Engineer: This site on bacterial L-ectoine synthase mixes charged side chains with glycines and other small residues, spread over strands and loops. How does a nanobody complement such uneven chemistry?

The target: MIVISADSLRGTPREASGPGWQSTRLIVKGDGMGYSVHETTVTEGAELHLEYKQHFETNYCFAGEGEVEDVATGEVHPITPGAIYALDRHDKHVLRAIKGDLRLVCVFNPPLVGSETHNAEGSYELT

The starting nanobody: QWQLVESGGGLVQAGGSLRLSCTASGFTSPVLLMGWYRQTAGNEREWVALIGRSLYAYYADSVKGRFTISRDNAKNTVYLQMNSLKPEDTAVYYCTAKTRESTSARPTHYWGQGTPVTVSS

Predicted starting complex, target first:
């Protein structure tokens, strides 16, 4: 049985951050669950450009209001507390925090291995 | 019209400290993110630190533990305290601000003129 809190992981290597986002890794590859679980915050006004080619990702919003854009189709889906979105085809997408900080539980199968920072840089935020 | 008014910077010995500040004014939409990027000659701008309206701070790995960003939301002013400076921190530091226009979900990124910082060995 694994019991861990995000607060217990502050200031440890389980935390990752980038321009306008932070993620705490609650369940990691070494835990042997076959997936990883992260608590992620995206600061209001931040925009993340994301593509996880080797992982399926499922995200549950528990606070804030935002949107996810499917890059391939241009469709934009509002994300509010209680919503789930899943990148079932490794979809390239844009995640935007619109009103308040966007708070998500993120599940990756197979577990992430240090790839969570790609396309999270502010390349589009610089324009 | 909008402005990003920067102050601070200059020449300092390695191990020393500097404090930068930047005030945003004249924006028609709320200023959501503020902070600094830096640039050395011949290179792209790199992220240093950002802070949102929630006051949560985000730092590049190269400055964690040495730099502290803070923000006064009432004044739209952001401060960067740079301690334990190294010659590698020598760059032009650009204040940045990010807003969202009322007609678009896509944010707009604004830049100051830049503040030179030189750290001598």
């Amino acid at each position: 049985m694994i019991v861990i809190s995000a607060d217990s992981l502050r200031g440890t290597p389980r935390e990752a951050s980038g321009p306008g986002w932070q993620s705490t890794r609650l369940i990691v590859k070494g835990d042997g669950m076959g997936y990883s679980v992260h608590e992620t915050t995206v600061t209001e006004g931040a925009e993340l450009h994301l593509e996880y080619k080797q992982h399926f990702e499922t995200n549950y919003c528990f606070a804030g209001e935002g949107e996810v854009e499917d890059v391939a189709t241009g469709e934009v889906h509002p994300i509010t507390p209680g919503a789930i979105y899943a990148l079932d085809r490794h979809d390239k997408h844009v995640l935007r925090a619109i009103k308040g900080d966007l708070r998500l539980v993120c599940v990756f199968n197979p577990p992430l291995v240090g790839s969570e920072t790609h396309n999270a840089e502010g390349s589009y935020e610089l324009t | 019209q909008w402005q990003l008014v920067e102050s601070g910077g200059g020449l300092v010995q390695a191990g020393g400290s500097l404090r930068l500040s930047c005030t945003a004014s004249g924006f028609t939409s709320p200023v959501l993110l503020m902070g600094w990027y830096r640039q050395t000659a011949g290179n792209e701008r790199e992220w240093v630190a950002l802070i949102g309206r929630s006051l949560y701070a985000y730092y590049a790995d190269s400055v964690k533990g040495r730099f502290t960003i803070s923000r006064d939301n009432a004044k739209n002013t952001v401060y960067l305290q740079m301690n334990s400076l190294k010659p590698e921190d020598t760059a032009v530091y650009y204040c940045t601000a990010k807003t969202r226009e009322s007609t678009s979900a896509r944010p707009t990124h604004y830049w100051g003129q830049g503040t030179p910082v030189t750290v001598s060995s």

Analyst: We can compare swaps in the binder, judging each design against the parent, the best so far. All structures and outcomes are computed predictions, not measurements. Numbering runs sequentially along each chain, not by an antibody scheme.

Engineer: Binder Arg53, in CDR2, forms a salt bridge with target Glu44. What happens to binding with Arg53Leu?

Analyst: Predicted binding drops sharply, and no reliable pose emerges. Leucine cannot pair with the carboxylate, which probably explains the loss.

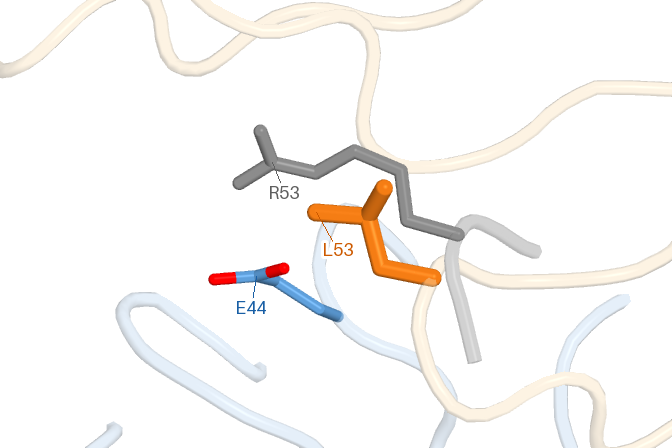
Arg53Leu beside target Glu44, with the old side chain gray, the new one orange and target residues blue. Throughout, dashed lines are the polar contacts of just the one model drawn; the text counts only contacts that most of the models share.

Engineer: Lys98, in the binder's CDR3, packs and pairs with target Glu125. Is Lys98His expected to increase affinity?

Analyst: No, a decrease is expected, and the pose is uncertain. A mostly neutral, rigid ring may fit poorly here.

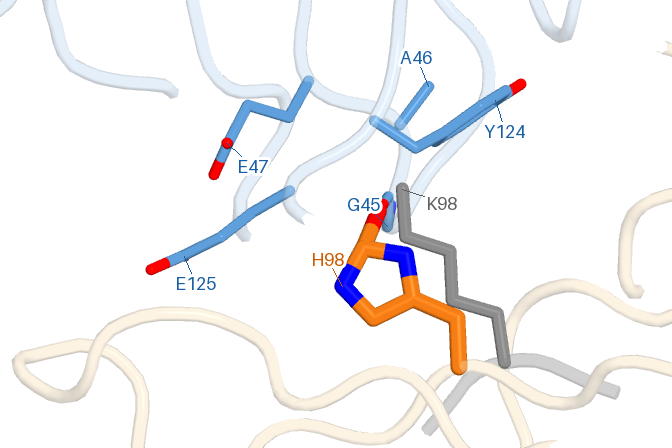
Lys98His near target Tyr124 and Glu125.

Engineer: Does Pro107Phe enhance binding? That CDR3 proline rests against target Glu47.

Analyst: Yes, greatly, by prediction, and this becomes the parent. Phenylalanine spans target Gly45, Ala46, Glu47, Arg96 and Ile98, probably covering surface that proline leaves exposed. Binder Arg100 also gains a salt bridge to target Glu67, and the backbone of binder Ala105 a hydrogen bond to target Arg96.

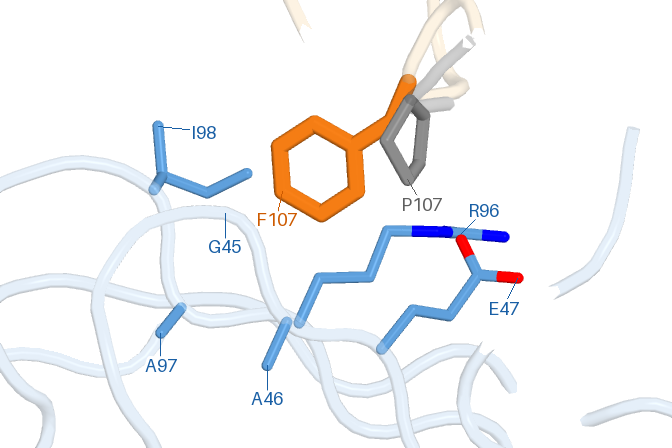
Pro107Phe among target Gly45, Ala46, Glu47, Arg96 and Ile98.

Engineer: What does Arg53Glu/Phe107Glu/His109Val do? It replaces the bridge to target Glu44, that new ring, and a CDR3 histidine touching target Glu125.

Analyst: Modelled binding falls steeply, with no dependable pose. Carboxylates facing target Glu44 and Glu47 plausibly repel, though the swaps aren't separated.

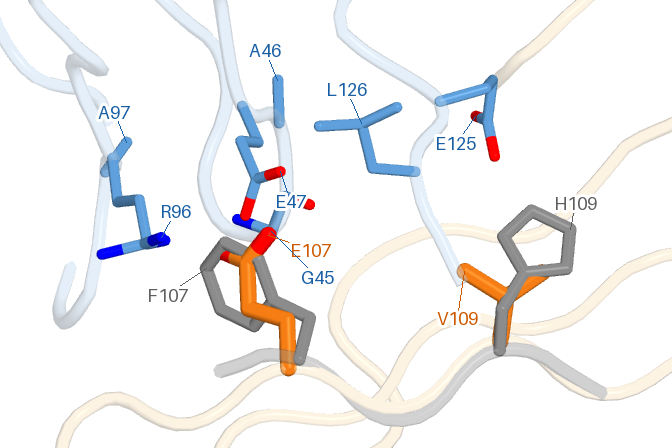
Phe107Glu/His109Val laid onto the parent's pose, near target Glu47, Arg96 and Glu125.

Engineer: Binder Leu33, in CDR1, lies against target Gly45 and Ala46. Should Leu33Val raise affinity?

Analyst: No, a large decrease is expected, and placement becomes unclear. Shorter, beta-branched valine may not reach these small residues, so hydrophobicity alone seems insufficient.

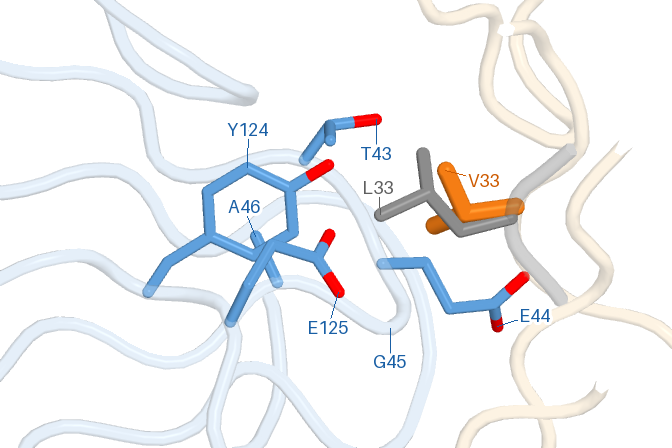
Leu33Val laid onto the parent's pose, near target Gly45 and Ala46.

Engineer: Does Ala105Arg strengthen binding? This CDR3 alanine's backbone bonds to target Arg96.

Analyst: No, predicted binding is about the same, so the parent stays. Arginine pairs with target Glu67 and touches target Val76, perhaps an even trade for the backbone bond.

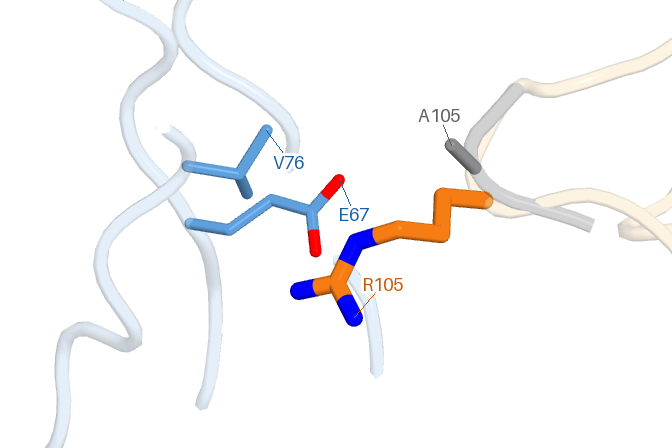
Ala105Arg with target Glu67 and Val76.

Engineer: What about Arg53His/Tyr58Ile/His109Ile? The CDR2 tyrosine covers target Gly20, Trp21 and Thr43, while the other two meet target Glu44 and Glu125.

Analyst: Computed binding weakens greatly, without a convincing pose. Losing the arginine could suffice, given Arg53Leu, so this says little about the other positions.

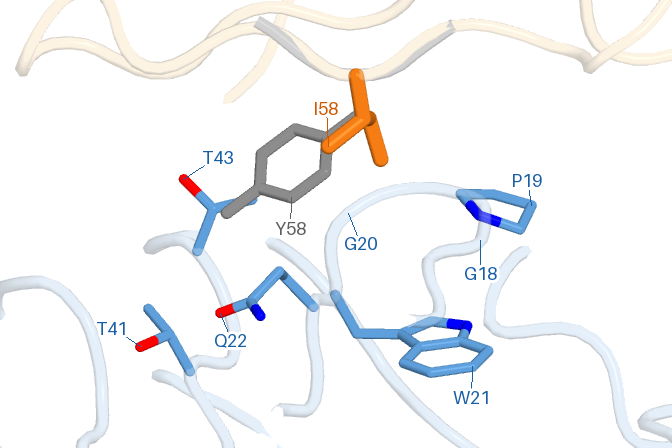
Tyr58Ile laid onto the parent's pose, near target Gly20, Trp21 and Thr43.

Engineer: Is Leu32Tyr/Phe107Pro likely to raise affinity? The CDR1 leucine touches target Glu44 and Gly45, and the phenylalanine covers the patch around target Glu47.

Analyst: No, a decrease is expected. The binder sits differently, with tyrosine against target Arg96 and proline making no lasting contact. Removing the ring probably contributes.

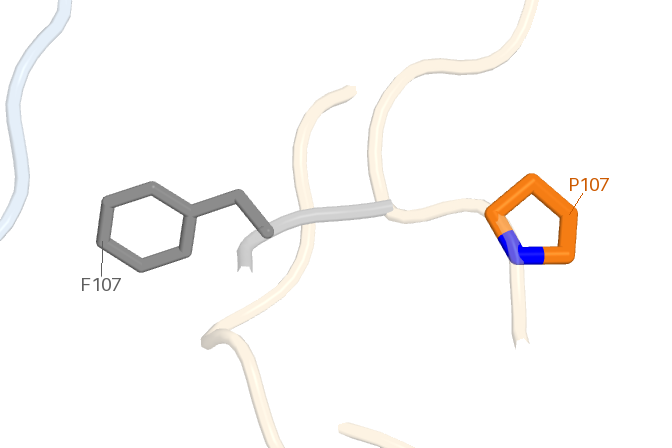
Phe107Pro with the parent laid onto the new pose, and no target residue near enough to draw.

Engineer: Does Arg100Phe/Phe107Lys improve binding? Both old CDR3 residues touch target Ile98, and the arginine pairs with target Glu67.

Analyst: No, predicted binding is much weaker, and no pose is trustworthy. Lost packing, the lost bridge or lysine's charge near target Arg96 could each matter.

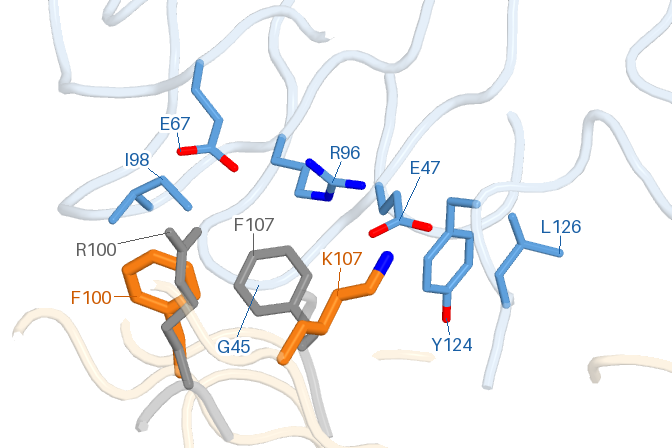
Arg100Phe/Phe107Lys laid onto the parent's pose, near target Glu67, Arg96 and Ile98.

Engineer: What follows from Leu32Gly/Tyr58Trp/Arg106Gly? The leucine contacts target Glu44 and Gly45, the tyrosine lies around target Trp21, and the CDR3 arginine sits near like-charged target Arg96.

Analyst: A large predicted loss, with the pose unresolved. Any relief from repulsion may be outweighed by glycines loosening the loops or tryptophan crowding its site.

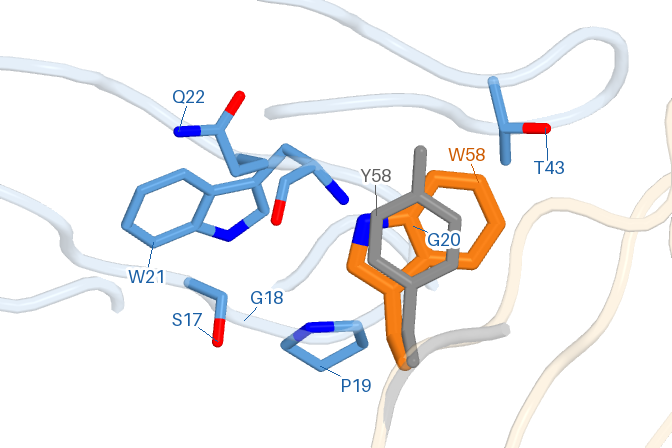
Tyr58Trp laid onto the parent's pose, near target Gly20, Trp21 and Thr43.

Engineer: Is Lys98Thr/Glu101Ser/Ala105Arg, all in CDR3, expected to increase affinity? The lysine pairs with target Glu125, the glutamate has no steady partner, and the alanine's backbone bonds to target Arg96.

Analyst: Yes, an increase is expected, and all three carry forward. Threonine grazes target Gly45, serine stays free, and arginine pairs with target Glu67. The lysine bridge is dispensable here. Removing a negative charge near an acidic surface may help, but no single swap earns the credit.

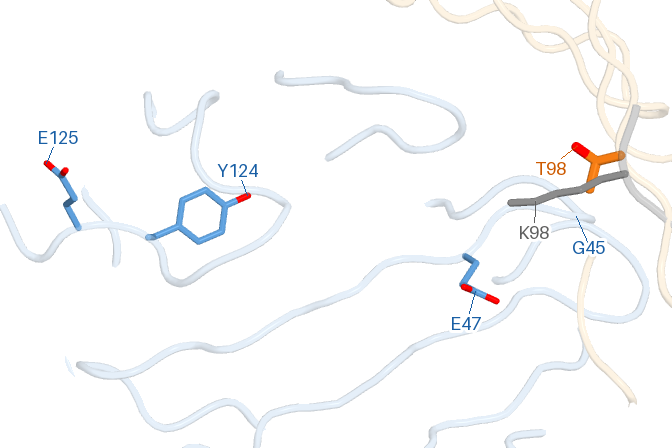
Lys98Thr near target Gly45, Tyr124 and Glu125.

Engineer: Does Phe107Ser enhance binding? The ring still covers target Gly45 through Glu47, Arg96 and Ile98.

Analyst: No, it reduces modelled binding. Serine hydrogen-bonds to the backbone of target Gly45, and its own backbone to target Glu47, while binder Arg100 loses its bridge. These bonds and some added packing elsewhere apparently cannot replace the ring.

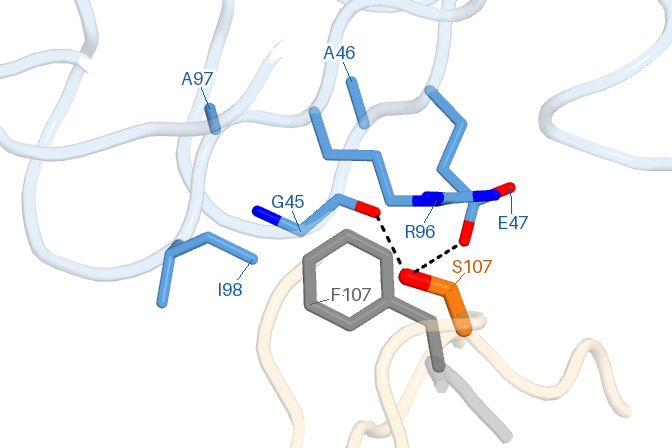
Phe107Ser among target Gly45, Glu47, Arg96 and Ile98.

Engineer: What happens with Tyr56Asn/Tyr58Asn in CDR2? The first tyrosine brushes target Gln22, and the second covers target Gly20, Trp21, Gln22 and Thr43.

Analyst: Predicted binding increases, making this the parent. Both asparagines hydrogen-bond to target Thr43. Binder Asn58 also bonds to the target's Gln22 and Trp21 backbone, while still touching Gly20. Compact amides seem to suit these polar groups, though the gain belongs to the pair.

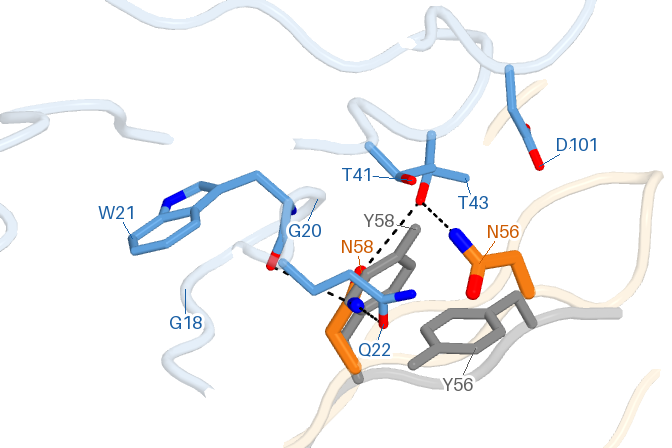
Tyr56Asn/Tyr58Asn with target Gly20, Trp21, Gln22 and Thr43.

Engineer: Should Asn56Asp/Asn58Ser/Thr98Tyr raise affinity? The asparagines make those bonds, and the threonine now hydrogen-bonds to target Tyr124.

Analyst: No, a steep decrease is expected, with no credible pose. Aspartate may repel nearby target acids, serine may fall short, and tyrosine may be too bulky.

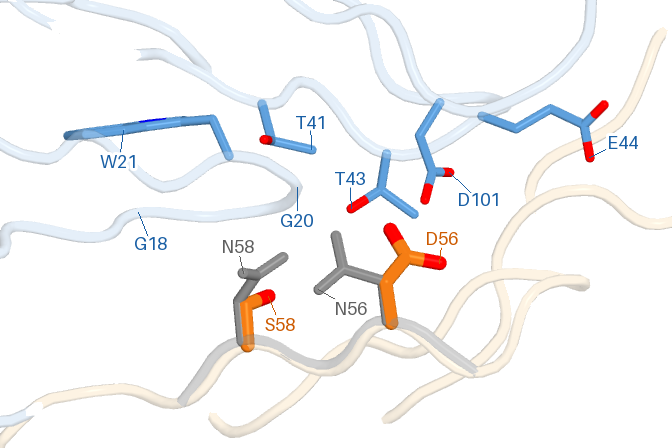
Asn56Asp/Asn58Ser laid onto the parent's pose, near target Thr43, Glu44 and Asp101.

Engineer: Does Arg105Ser strengthen binding? In this parent, the arginine has no persistent target contact.

Analyst: No, computed binding declines. Serine skims target Glu67 and Arg96, and binder Asn58 loses its bond to the backbone of target Trp21. The local contacts don't explain the decline.

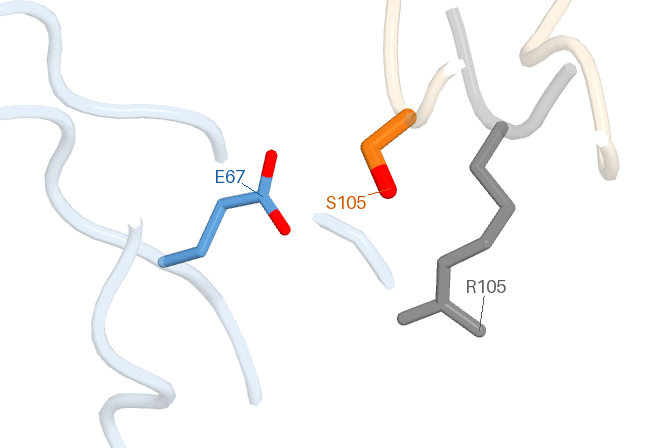
Arg105Ser beside target Glu67.

Engineer: What does Leu33Val/Arg53Ser/His109Arg do? On the target, the leucine touches Thr43, Gly45, Ala46 and Tyr124, the arginine pairs with Glu44, and the histidine meets Tyr124.

Analyst: Predicted binding falls greatly, and the pose shifts. Valine touches target Gly45 and Ile98, serine's backbone bonds to target Glu44, and the new arginine pairs with target Glu47 but presses against positive Arg96. Changing two already sensitive positions, 33 and 53, probably outweighs the new bridge.

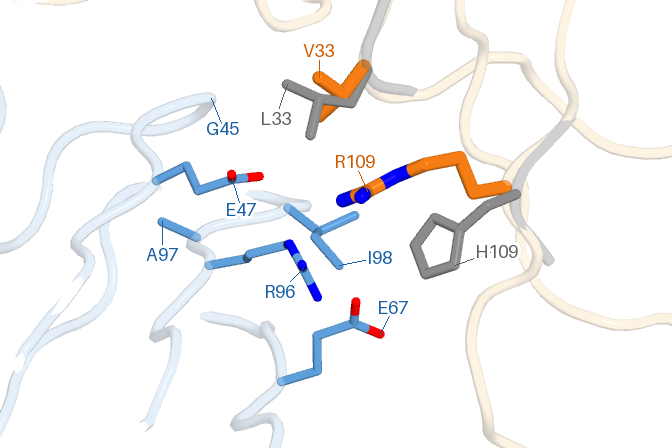
Leu33Val/His109Arg near target Gly45, Glu47, Arg96 and Ile98, with the parent laid onto the new pose.

Engineer: Is Leu33Asp/Ser54Thr expected to increase affinity? The leucine has those same contacts, and the CDR2 serine hydrogen-bonds to target Asp101.

Analyst: No, a large decrease is expected, and no pose is reliable. Burying a charge in leucine's place is probably costly, while threonine's share is unknown.

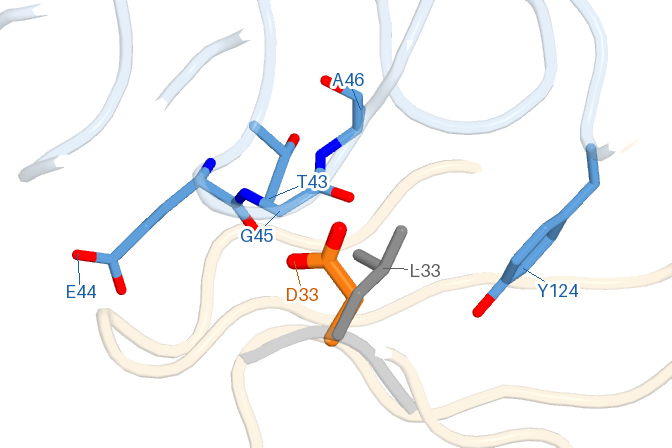
Leu33Asp laid onto the parent's pose, near target Thr43, Gly45, Ala46 and Tyr124.

Engineer: Which design ranks highest overall?

Analyst: The one carrying Tyr56Asn/Tyr58Asn/Lys98Thr/Glu101Ser/Ala105Arg/Pro107Phe. It is predicted to bind far better than the start, with a confidently modelled interface.

Its sequence: QWQLVESGGGLVQAGGSLRLSCTASGFTSPVLLMGWYRQTAGNEREWVALIGRSLNANYADSVKGRFTISRDNAKNTVYLQMNSLKPEDTAVYYCTATTRSSTSRRFTHYWGQGTPVTVSS

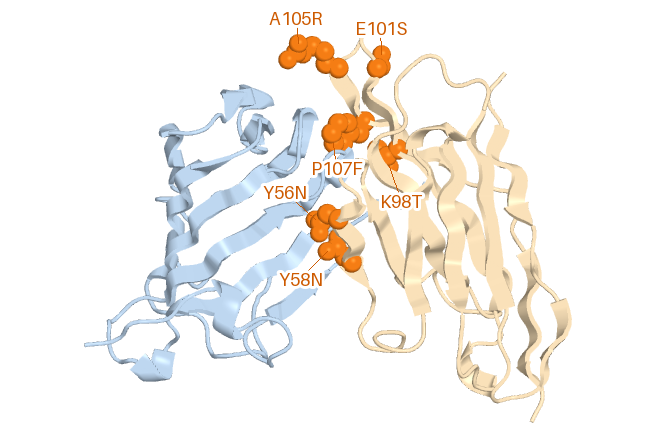
The whole final complex, target pale blue and binder pale orange, with side chains that differ from the start as orange spheres.

Engineer: So what does this target want from a binder?

Analyst: The predictions most clearly favor phenylalanine at binder position 107, spread across the patch around target Glu47 and Ile98, leucine at 33 against target Gly45 and Ala46, and arginine at 53 facing target Glu44. Single swaps support each.

They also favor asparagines together at binder positions 56 and 58, bonding around target Thr43, and the binder combination of Thr98, Ser101 and Arg105. Binder Trp47 and Leu50 cover target Pro19, and binder Tyr37 meets target Tyr124, but these are untested.

The predictions argue against shortening the binder's Leu33, removing its charge at 53 or giving up its aromatic ring at 107. More tentatively, they disfavor rings at 98 and new carboxylates facing the target's acidic residues.